The surface this binder covers is made of strands and neighbouring helices, with a short loop at one edge, and it mixes aromatic side chains with charged and polar ones. It belongs to a ribosomal protein S18 acetylase RimI-like enzyme from Thermoactinomycetaceae.

Target sequence: MLSNNVQIRPIRETDLLGVQKVAHTTWFNTYNKILPEESIQKFLSHAYSLDHLKKSWEEDIKKTPRQFYVIADKDSIIGYGQLTERAPAEYELTRIYILPEFQGKGLGKRLLNQLIDTIHPLQRMFAWVEKENSVGRTFYQSMNFHVEKELQDNFFGTITTLLQYARK

Starting minibinder, 63 residues: MLLDILKKIKTREDAEKVVEYLKKEYGVDFDVDEVWEQFKLNGGDPEKLLIYLSRILPFISND

Structure prediction before any mutation:
């Protein structure tokens, strides 16, 4: 159950285990019907190892403003979002995930709006989304993103279609 | 920068150079065979390799 003490704030080193837990739950919930379980596990063990999460945190603390945020209910991490500048004033939303039981409550919108509000200058934001990820596509559409590119991708032996959603 | 390096990959030895670059720049170890296999699975397309690497290490930069 969601308390009244929800904070959207920059990630701390003490949040890394919580972020890893959110990622494991949300990736299986989101991609279970799109990717084989083995491929999900392989990606998670690499991209969300504590070593790689720590490196993401180390890179983020060097940035002004910060670009890696969590949604925290007291000390419990329930979601996270991460931007990376790919070109001047152009940012990729590389990660945005919220635990299933806390979805549909406007938290994704609050997190993304706070990230957008902290970044200056910002001319373009984009994200890559699997075409079959209907929940993700609905979220980006509701945040005024539009599809600009489509490509086929081979992800650990599974062919998927990736859509690039972008907004100004 | 990184995309320009990825565009030069033609052999497994070139993928080794990419892995060495990533270790020097970001302190992260990649399995050369995995990087090379992923590159080949996507038909040797450097942009798709950049997408793959960026999903593993979101903080890497093209500039």
């Amino acid at each position: 159950m969601l308390s009244n003490n929800v904070q959207i704030r920059p990630i701390r080193e003490t949040d890394l285990l919580g972020v890893q837990k959110v990622a494991h739950t949300t990736w299986f919930n989101t991609y279970n019907k799109i990717l084989p379980e083995e491929s999900i596990q392989k990606f998670l063990s690499h991209a969300y190892s504590l070593d790689h999460l720590k490196k993401s945190w180390e890179e983020d603390i060097k940035k002004t403003p910060r670009q890696f945020y969590v949604i925290a209910d007291k000390d419990s991490i329930i979601g996270y979002g991460q931007l990376t500048e790919r070109a001047p004033a152009e940012y990729e939303l590389t990660r945005i995930y919220i635990l299933p039981e806390f979805q549909g409550k406007g938290l994704g919108k609050r997190l993304l709006n706070q990230l957008i509000d902290t970044i200056h200058p910002l001319q373009r934001m984009f994200a890559w989304v699997e075409k079959e990820n209907s929940v993700g596509r609905t979220f980006y559409q509701s945040m005024n993103f539009h599809v600009e590119k489509e490509l086929q991708d081979n992800f650990f032996g599974t062919i998927t279609t990736l859509l690039q959603y972008a907004r100004k | 920068m990184l995309l320009d390096i990825l565009k030069k990959i033609k052999t497994r030895e070139d993928a080794e150079k990419v892995v060495e670059y990533l270790k020097k720049e970001y302190g992260v170890d990649f399995d050369v065979d995995e990087v090379w296999e992923q590159f080949k699975l996507n038909g040797g397309d450097p942009e798709k390799l950049l997408i793959y690497l960026s999903r593993i290490l979101p903080f890497i930069s093209n500039d």

All structures and binding effects here are computed predictions, not experimental findings. Each variant is made from the incumbent, the best design so far, and compared with it. Residues belong to the binder unless marked as the target's.

N42, in helix 3, hydrogen-bonds to target D153 and the backbone of target N154, and also rests against the latter. Can the N42Q variant out-bind the starting design?

Prediction: Yes, it can, and it becomes the incumbent. Q42 keeps the same contacts. Its longer side chain may place the amide more comfortably, though the contacts do not explain the gain.

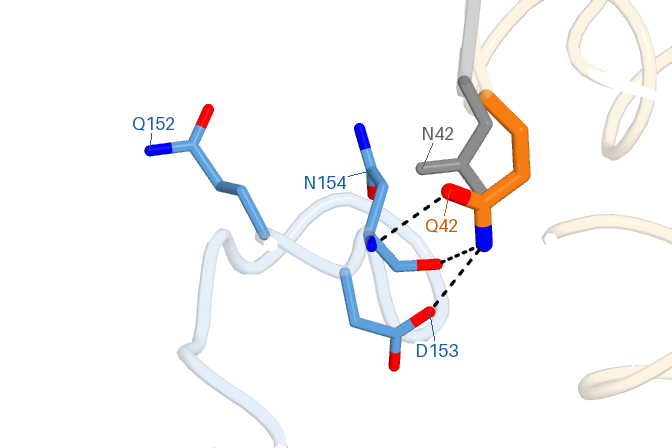
N42Q beside target Q152, D153 and N154, with the old side chain gray, the new one orange and target residues blue. Throughout, dashed lines are the polar contacts of just the one model drawn; some don't hold up in repeat predictions, and the text doesn't count them.

In helix 4, Y52 lies against target F156, and I56 against target F43, H46 and A47. Is it true, as a colleague thinks, that Y52F with I56S binds more poorly?

Prediction: Yes, far more poorly. F52 still meets target F156, but S56 only grazes its neighbours. Lost hydrophobic packing at 56 is the likely cause, although the mutations come together.

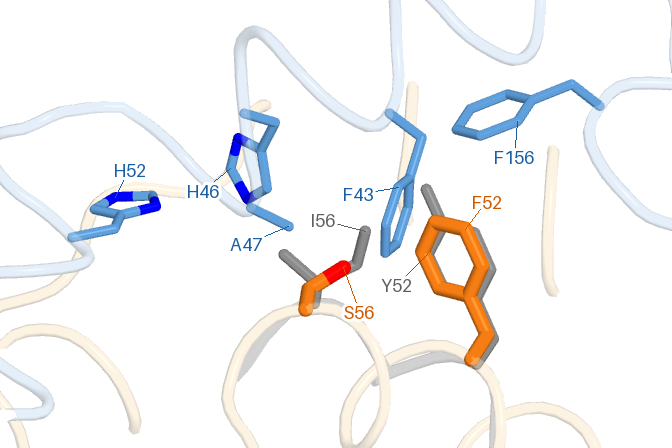
I56S and Y52F with target F43, H46, A47, H52 and F156.

L57, in the loop after helix 4, rests on target H52. Does L57P give better affinity?

Prediction: No, much poorer affinity, and the binder cannot be placed reliably. Proline removes a backbone NH and restricts the chain, so it may distort the exit from the helix.

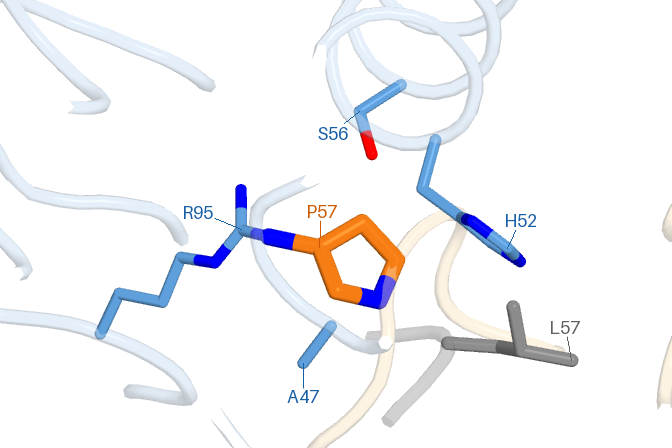
L57P with target A47, H52, S56 and R95.

K48, in helix 4, hydrogen-bonds to the backbone of target Q152, while Y52 touches target F156. How does K48E with Y52F affect complex formation?

Prediction: It is strongly disfavoured. F52 retains its packing, but E48 loses the hydrogen bond, and the salt bridge from E47 to target K149 disappears. A carboxylate probably cannot stand in for lysine's hydrogen-bond donor.

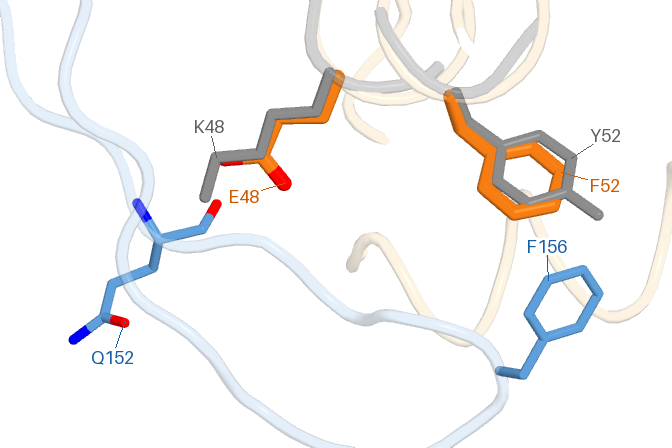
K48E and Y52F with target Q152 and F156.

In the C-terminal loop, F59 lies across target K55, S56 and E59, and the I60 backbone hydrogen-bonds to target R86. Does F59D with I60R sacrifice binding strength?

Prediction: Yes, a great deal, and no dependable bound arrangement emerges. Charging adjacent hydrophobic positions may unsettle the loop, with the new arginine perhaps repelled by target R86.

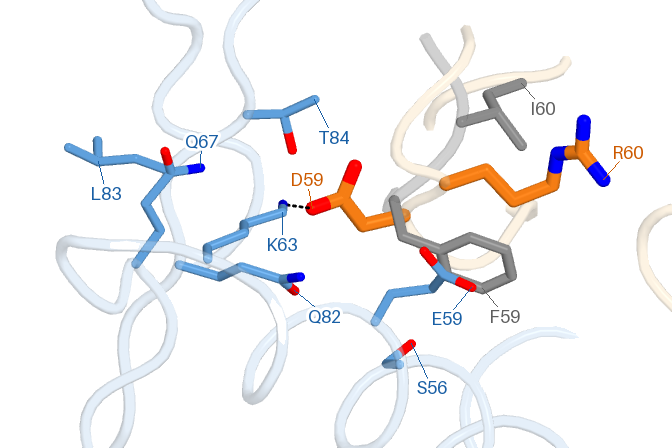
F59D and I60R with target S56, E59, Q82 and T84.

E34, in helix 3, touches and hydrogen-bonds to target H46, while I51, in helix 4, sits on target W128. After E34W and I51R, is binding more or less avid?

Prediction: Much less avid. W34 meets target H46 and F156, and R51 touches target L151 and pairs with target D153. However, Q42 loses its bond to that aspartate. The new contacts apparently do not repay those they displace.

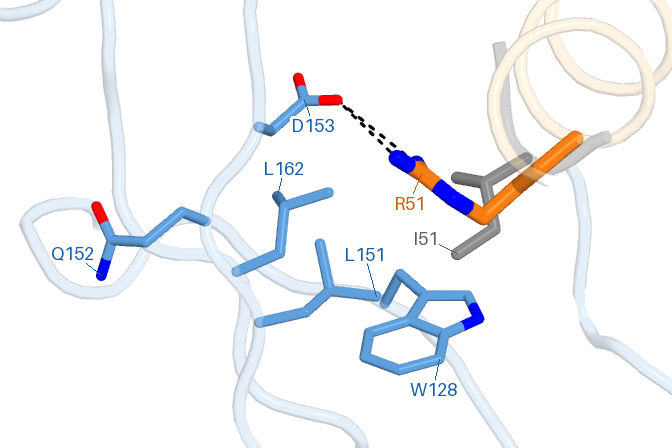
I51R among target W128, L151, D153 and L162.

I60 holds target R86 through a backbone hydrogen bond. Can the I60V variant out-bind the incumbent?

Prediction: No, it falls far short. The bond survives, and N62 gains contact with target R86. The contacts do not explain why removing one carbon costs so much.

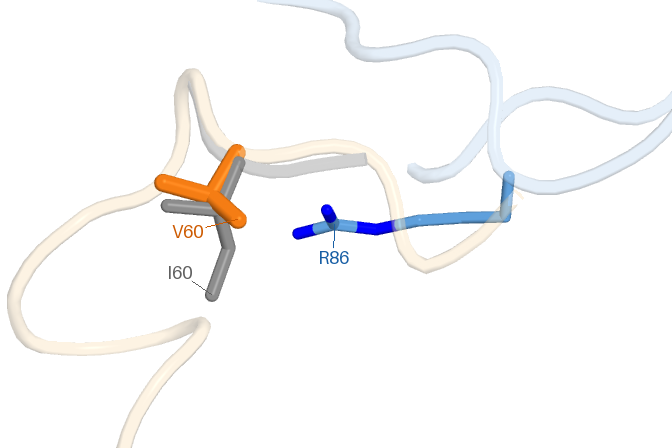
I60V beside target R86.

Y52 rests on target F156, and S54, also in helix 4, only brushes target R86. Would a colleague be justified in expecting poorer binding from Y52F with S54Q?

Prediction: No, binding is stronger, and both mutations join N42Q in the incumbent. F52 keeps the aromatic contact, Q54 packs against target R86, and E34 trades its hydrogen bond to target H46 for a salt bridge with target K42. Glutamine's reach plausibly helps, but neither mutation is tested alone.

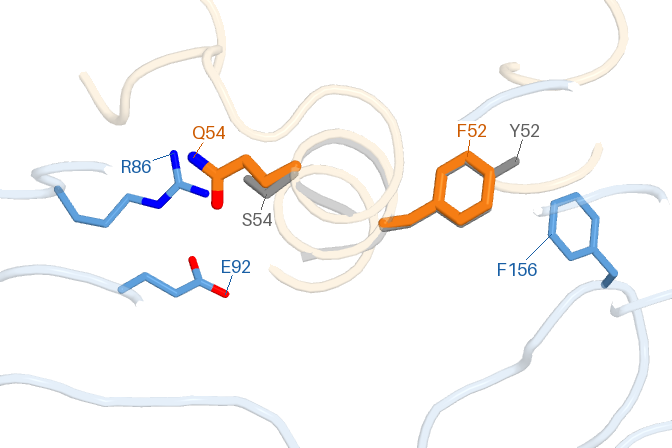
S54Q and Y52F with target R86, E92 and F156.

I9, in the loop after helix 1, has no lasting contact with the target. Does I9F improve affinity?

Prediction: No, affinity is about equal, and the incumbent stays. F9 also makes no steady contact, so the larger ring seems to be tolerated without contributing.

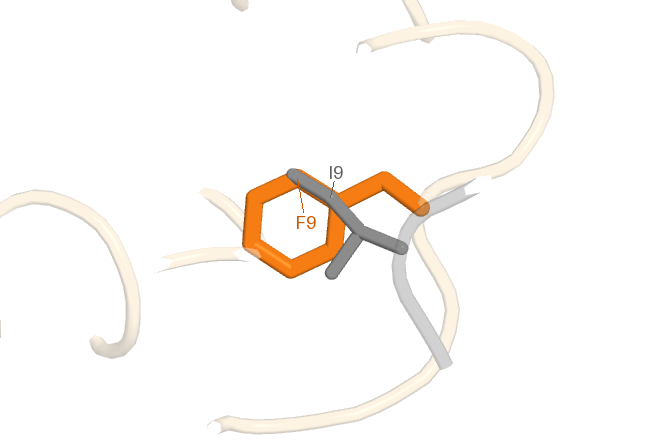
I9F, with no target residue near enough to draw.

I5, in helix 1, lies outside the interface, while the I60 backbone bonds to target R86. What does I5R with I60V do to complex formation?

Prediction: It is heavily disfavoured. R5 finds no target partner and V60 keeps the backbone bond, but L41 leaves target F156 and G157. Given its earlier result, I60V could account for the loss, leaving the effect of I5R unknown.

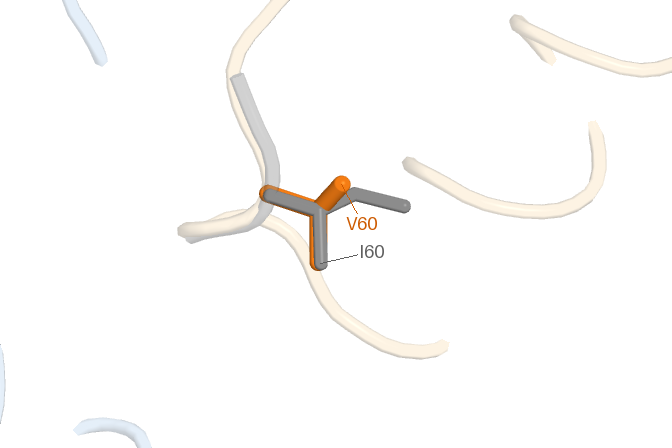
I60V, with no target residue within drawing range.

I56 nestles against target F43, H46 and A47. Does I56F sacrifice binding strength?

Prediction: Yes, severely. F56 keeps those partners, reaches target F156 and adds a backbone bond to target H52. Meanwhile, V28 leaves target K55, and D29 loses its backbone bond to target H52. Taken with the serine variant, this suggests a site suited to a medium-sized hydrophobic group.

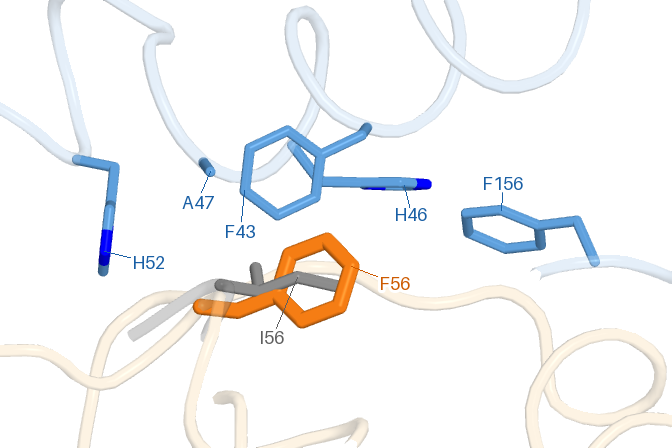
I56F among target F43, H46, A47, H52 and F156.

Q38, in helix 3, skims target N154 and F156, and F59 covers target K55, S56 and E59. After Q38W and F59E, does the binder hold on more or less avidly?

Prediction: More avidly, and both mutations enter the incumbent. W38 packs against target H46 and F156. The binder's E59 hydrogen-bonds to target S56 and Q82 while still touching target S56 and E59. The indole may bridge the aromatic residues while the carboxylate satisfies polar groups, but the credit cannot be divided.

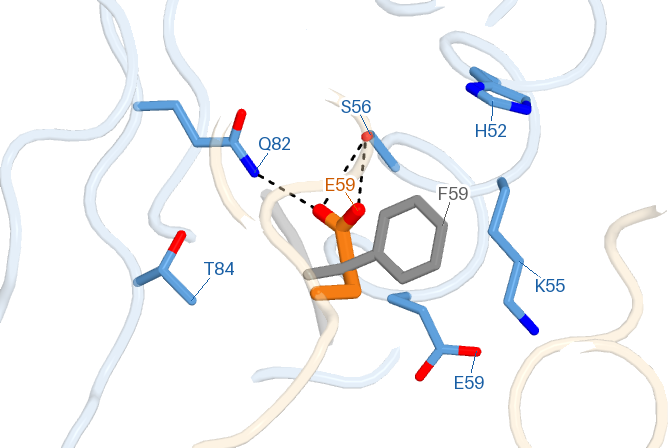
F59E with target K55, S56, E59 and Q82.

I51 now contacts target W128 and L151, and Q54 lies along target R86. Can I51L with Q54F out-bind the incumbent?

Prediction: No, it falls well behind. F54 still meets target R86, but L51 scarcely reaches either partner, and Q42 loses its bond to target D153. Leucine and isoleucine are isomers, so the looser packing suggests that branching matters here.

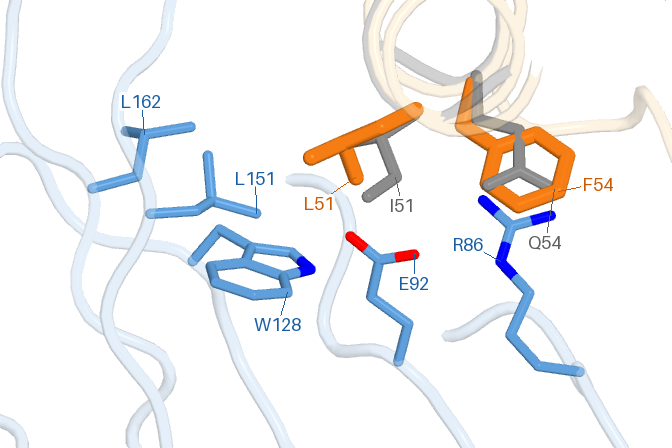
I51L and Q54F with target R86, W128 and L151.

K48 touches target L151 and bonds to the backbone of target Q152. R55, in helix 4, forms salt bridges with target E130 and D153 and lies against target F155 and L162. Does K48Y with R55W bind more poorly, as a colleague suspects?

Prediction: Yes, much more poorly. Y48 hardly reaches target Q152, and W55 settles on target F43 without the salt bridges. Neutral rings seem poor substitutes for positive charges beside this acidic patch.

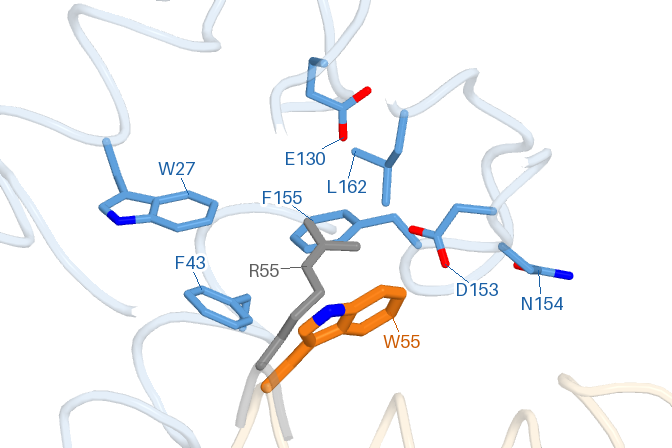
R55W with target F43, E130, D153, F155 and L162.

The I60 backbone still bonds to target R86. Does I60N give better affinity?

Prediction: No, far poorer affinity. N60 loses that bond and only grazes target E59. Since valine also fares badly, isoleucine's size and hydrophobicity may both help position the loop.

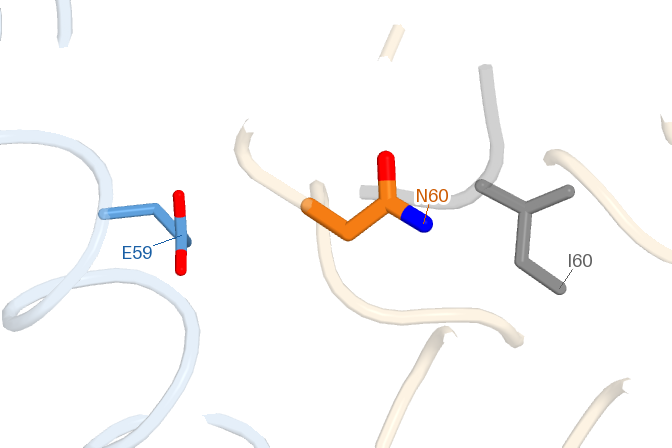
I60N near target E59, with the old binder laid onto the new pose.

E34 hydrogen-bonds to target H46, and K48 engages target L151 and Q152. How does complex formation respond to E34N with K48W?

Prediction: It is strongly disfavoured. N34 is almost out of reach of target H46, and W48 touches target L151 but loses the bond to target Q152. The missing hydrogen bonds probably contribute, as may I51's departure from target W128.

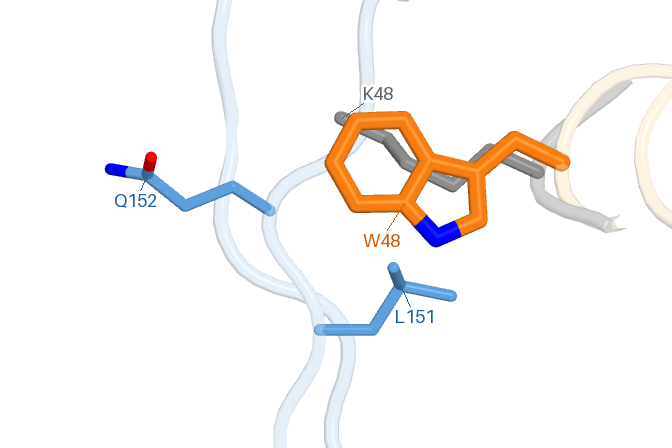
K48W beside target L151 and Q152.

Y26, in helix 2, makes a backbone hydrogen bond to target K55. P58, in the C-terminal loop, makes one to target R86 and sits against target T94 and R95. Does Y26E with P58Q sacrifice binding strength?

Prediction: Yes, greatly, and the binder's placement becomes uncertain. Losing proline may loosen the loop, or losing tyrosine may disturb the fold.

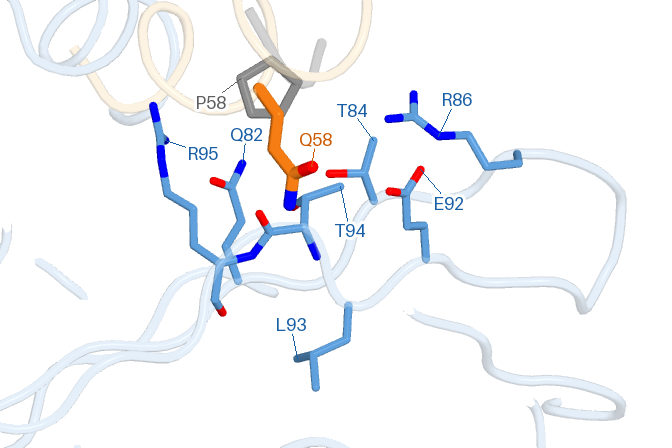
P58Q near target R86, T94 and R95, with the variant laid onto the earlier design's pose.

E34 bonds to target H46, and F52 leans on target F156. After E34I and F52L, is binding more or less avid?

Prediction: Far less avid. The binder shifts, with I34 meeting target F156, L52 moving to target D153, and W38 leaving both its aromatic partners. The original hydrogen bond, the ring at 52, or both may keep the helices in register.

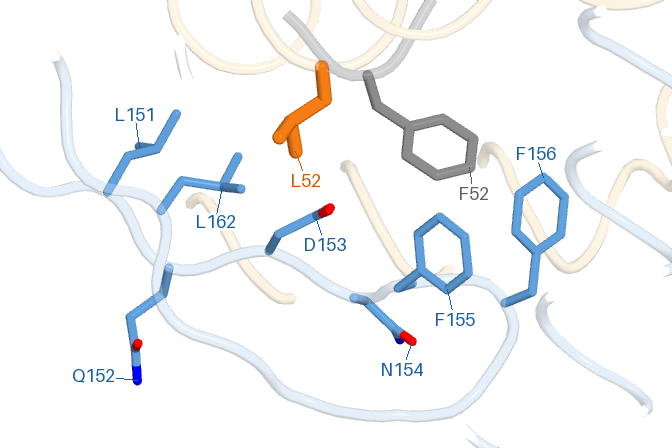
F52L with target D153, N154, F155 and F156.

F30, in the loop before helix 3, rests on target H52, and Q54 on target R86. Can F30M with Q54S out-bind the incumbent?

Prediction: No, it trails by a wide margin. Both new side chains make only glancing contact, and Q42, K48 and I51 lose interactions with the target's strands. This fits a need for reach at 54, although losing the ring at 30 could matter as much.

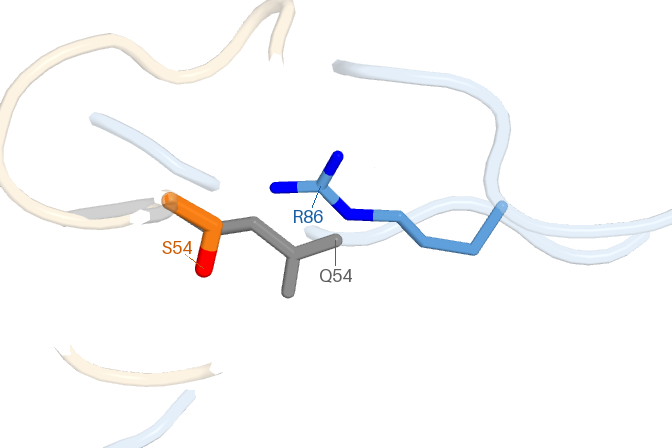
Q54S beside target R86.

The best design overall carries Q38W, N42Q, Y52F, S54Q and F59E. It is predicted to bind far better than the starting design, with a confidently modelled interface.

Final sequence: MLLDILKKIKTREDAEKVVEYLKKEYGVDFDVDEVWEWFKLQGGDPEKLLIFLQRILPEISND

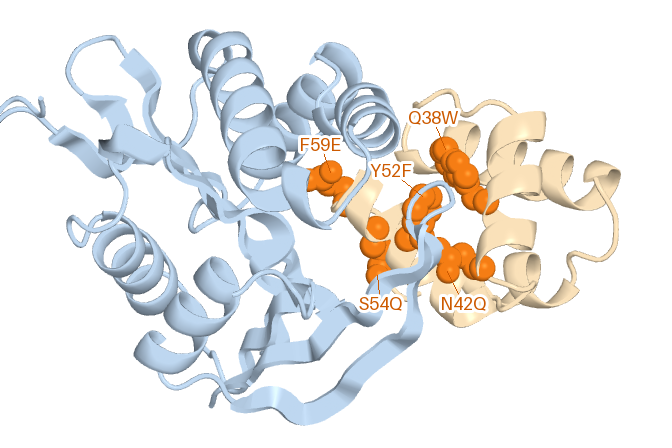
The final complex, with the target pale blue, the binder pale orange and the side chains that differ from the start as orange spheres.

Against this target, the predictions favour an interface carried by helices 3 and 4 and the C-terminal loop. Around target F43, H46 and F156, they favour aromatic rings at 38 and 52, isoleucine at 56 and a hydrogen-bonding glutamate at 34. Along the strands, they favour glutamine at 42 for target D153 and N154, lysine at 48 for the backbone of target Q152, isoleucine at 51 for target W128, and arginine at 55 for target E130 and D153. Near target R86, the preferred arrangement is glutamine at 54 and a loop retaining L57, P58 and I60, with glutamate at 59 reaching target S56 and Q82. Many of these preferences rest on paired mutations and remain tentative.

The clearest things to avoid, each predicted to be costly alone, are phenylalanine at 56, proline at 57, and valine or asparagine at 60. The paired variants also argue against shrinking 56, removing the positive charges at 48 and 55, or adding contacts at the expense of existing hydrogen bonds to the target's strands.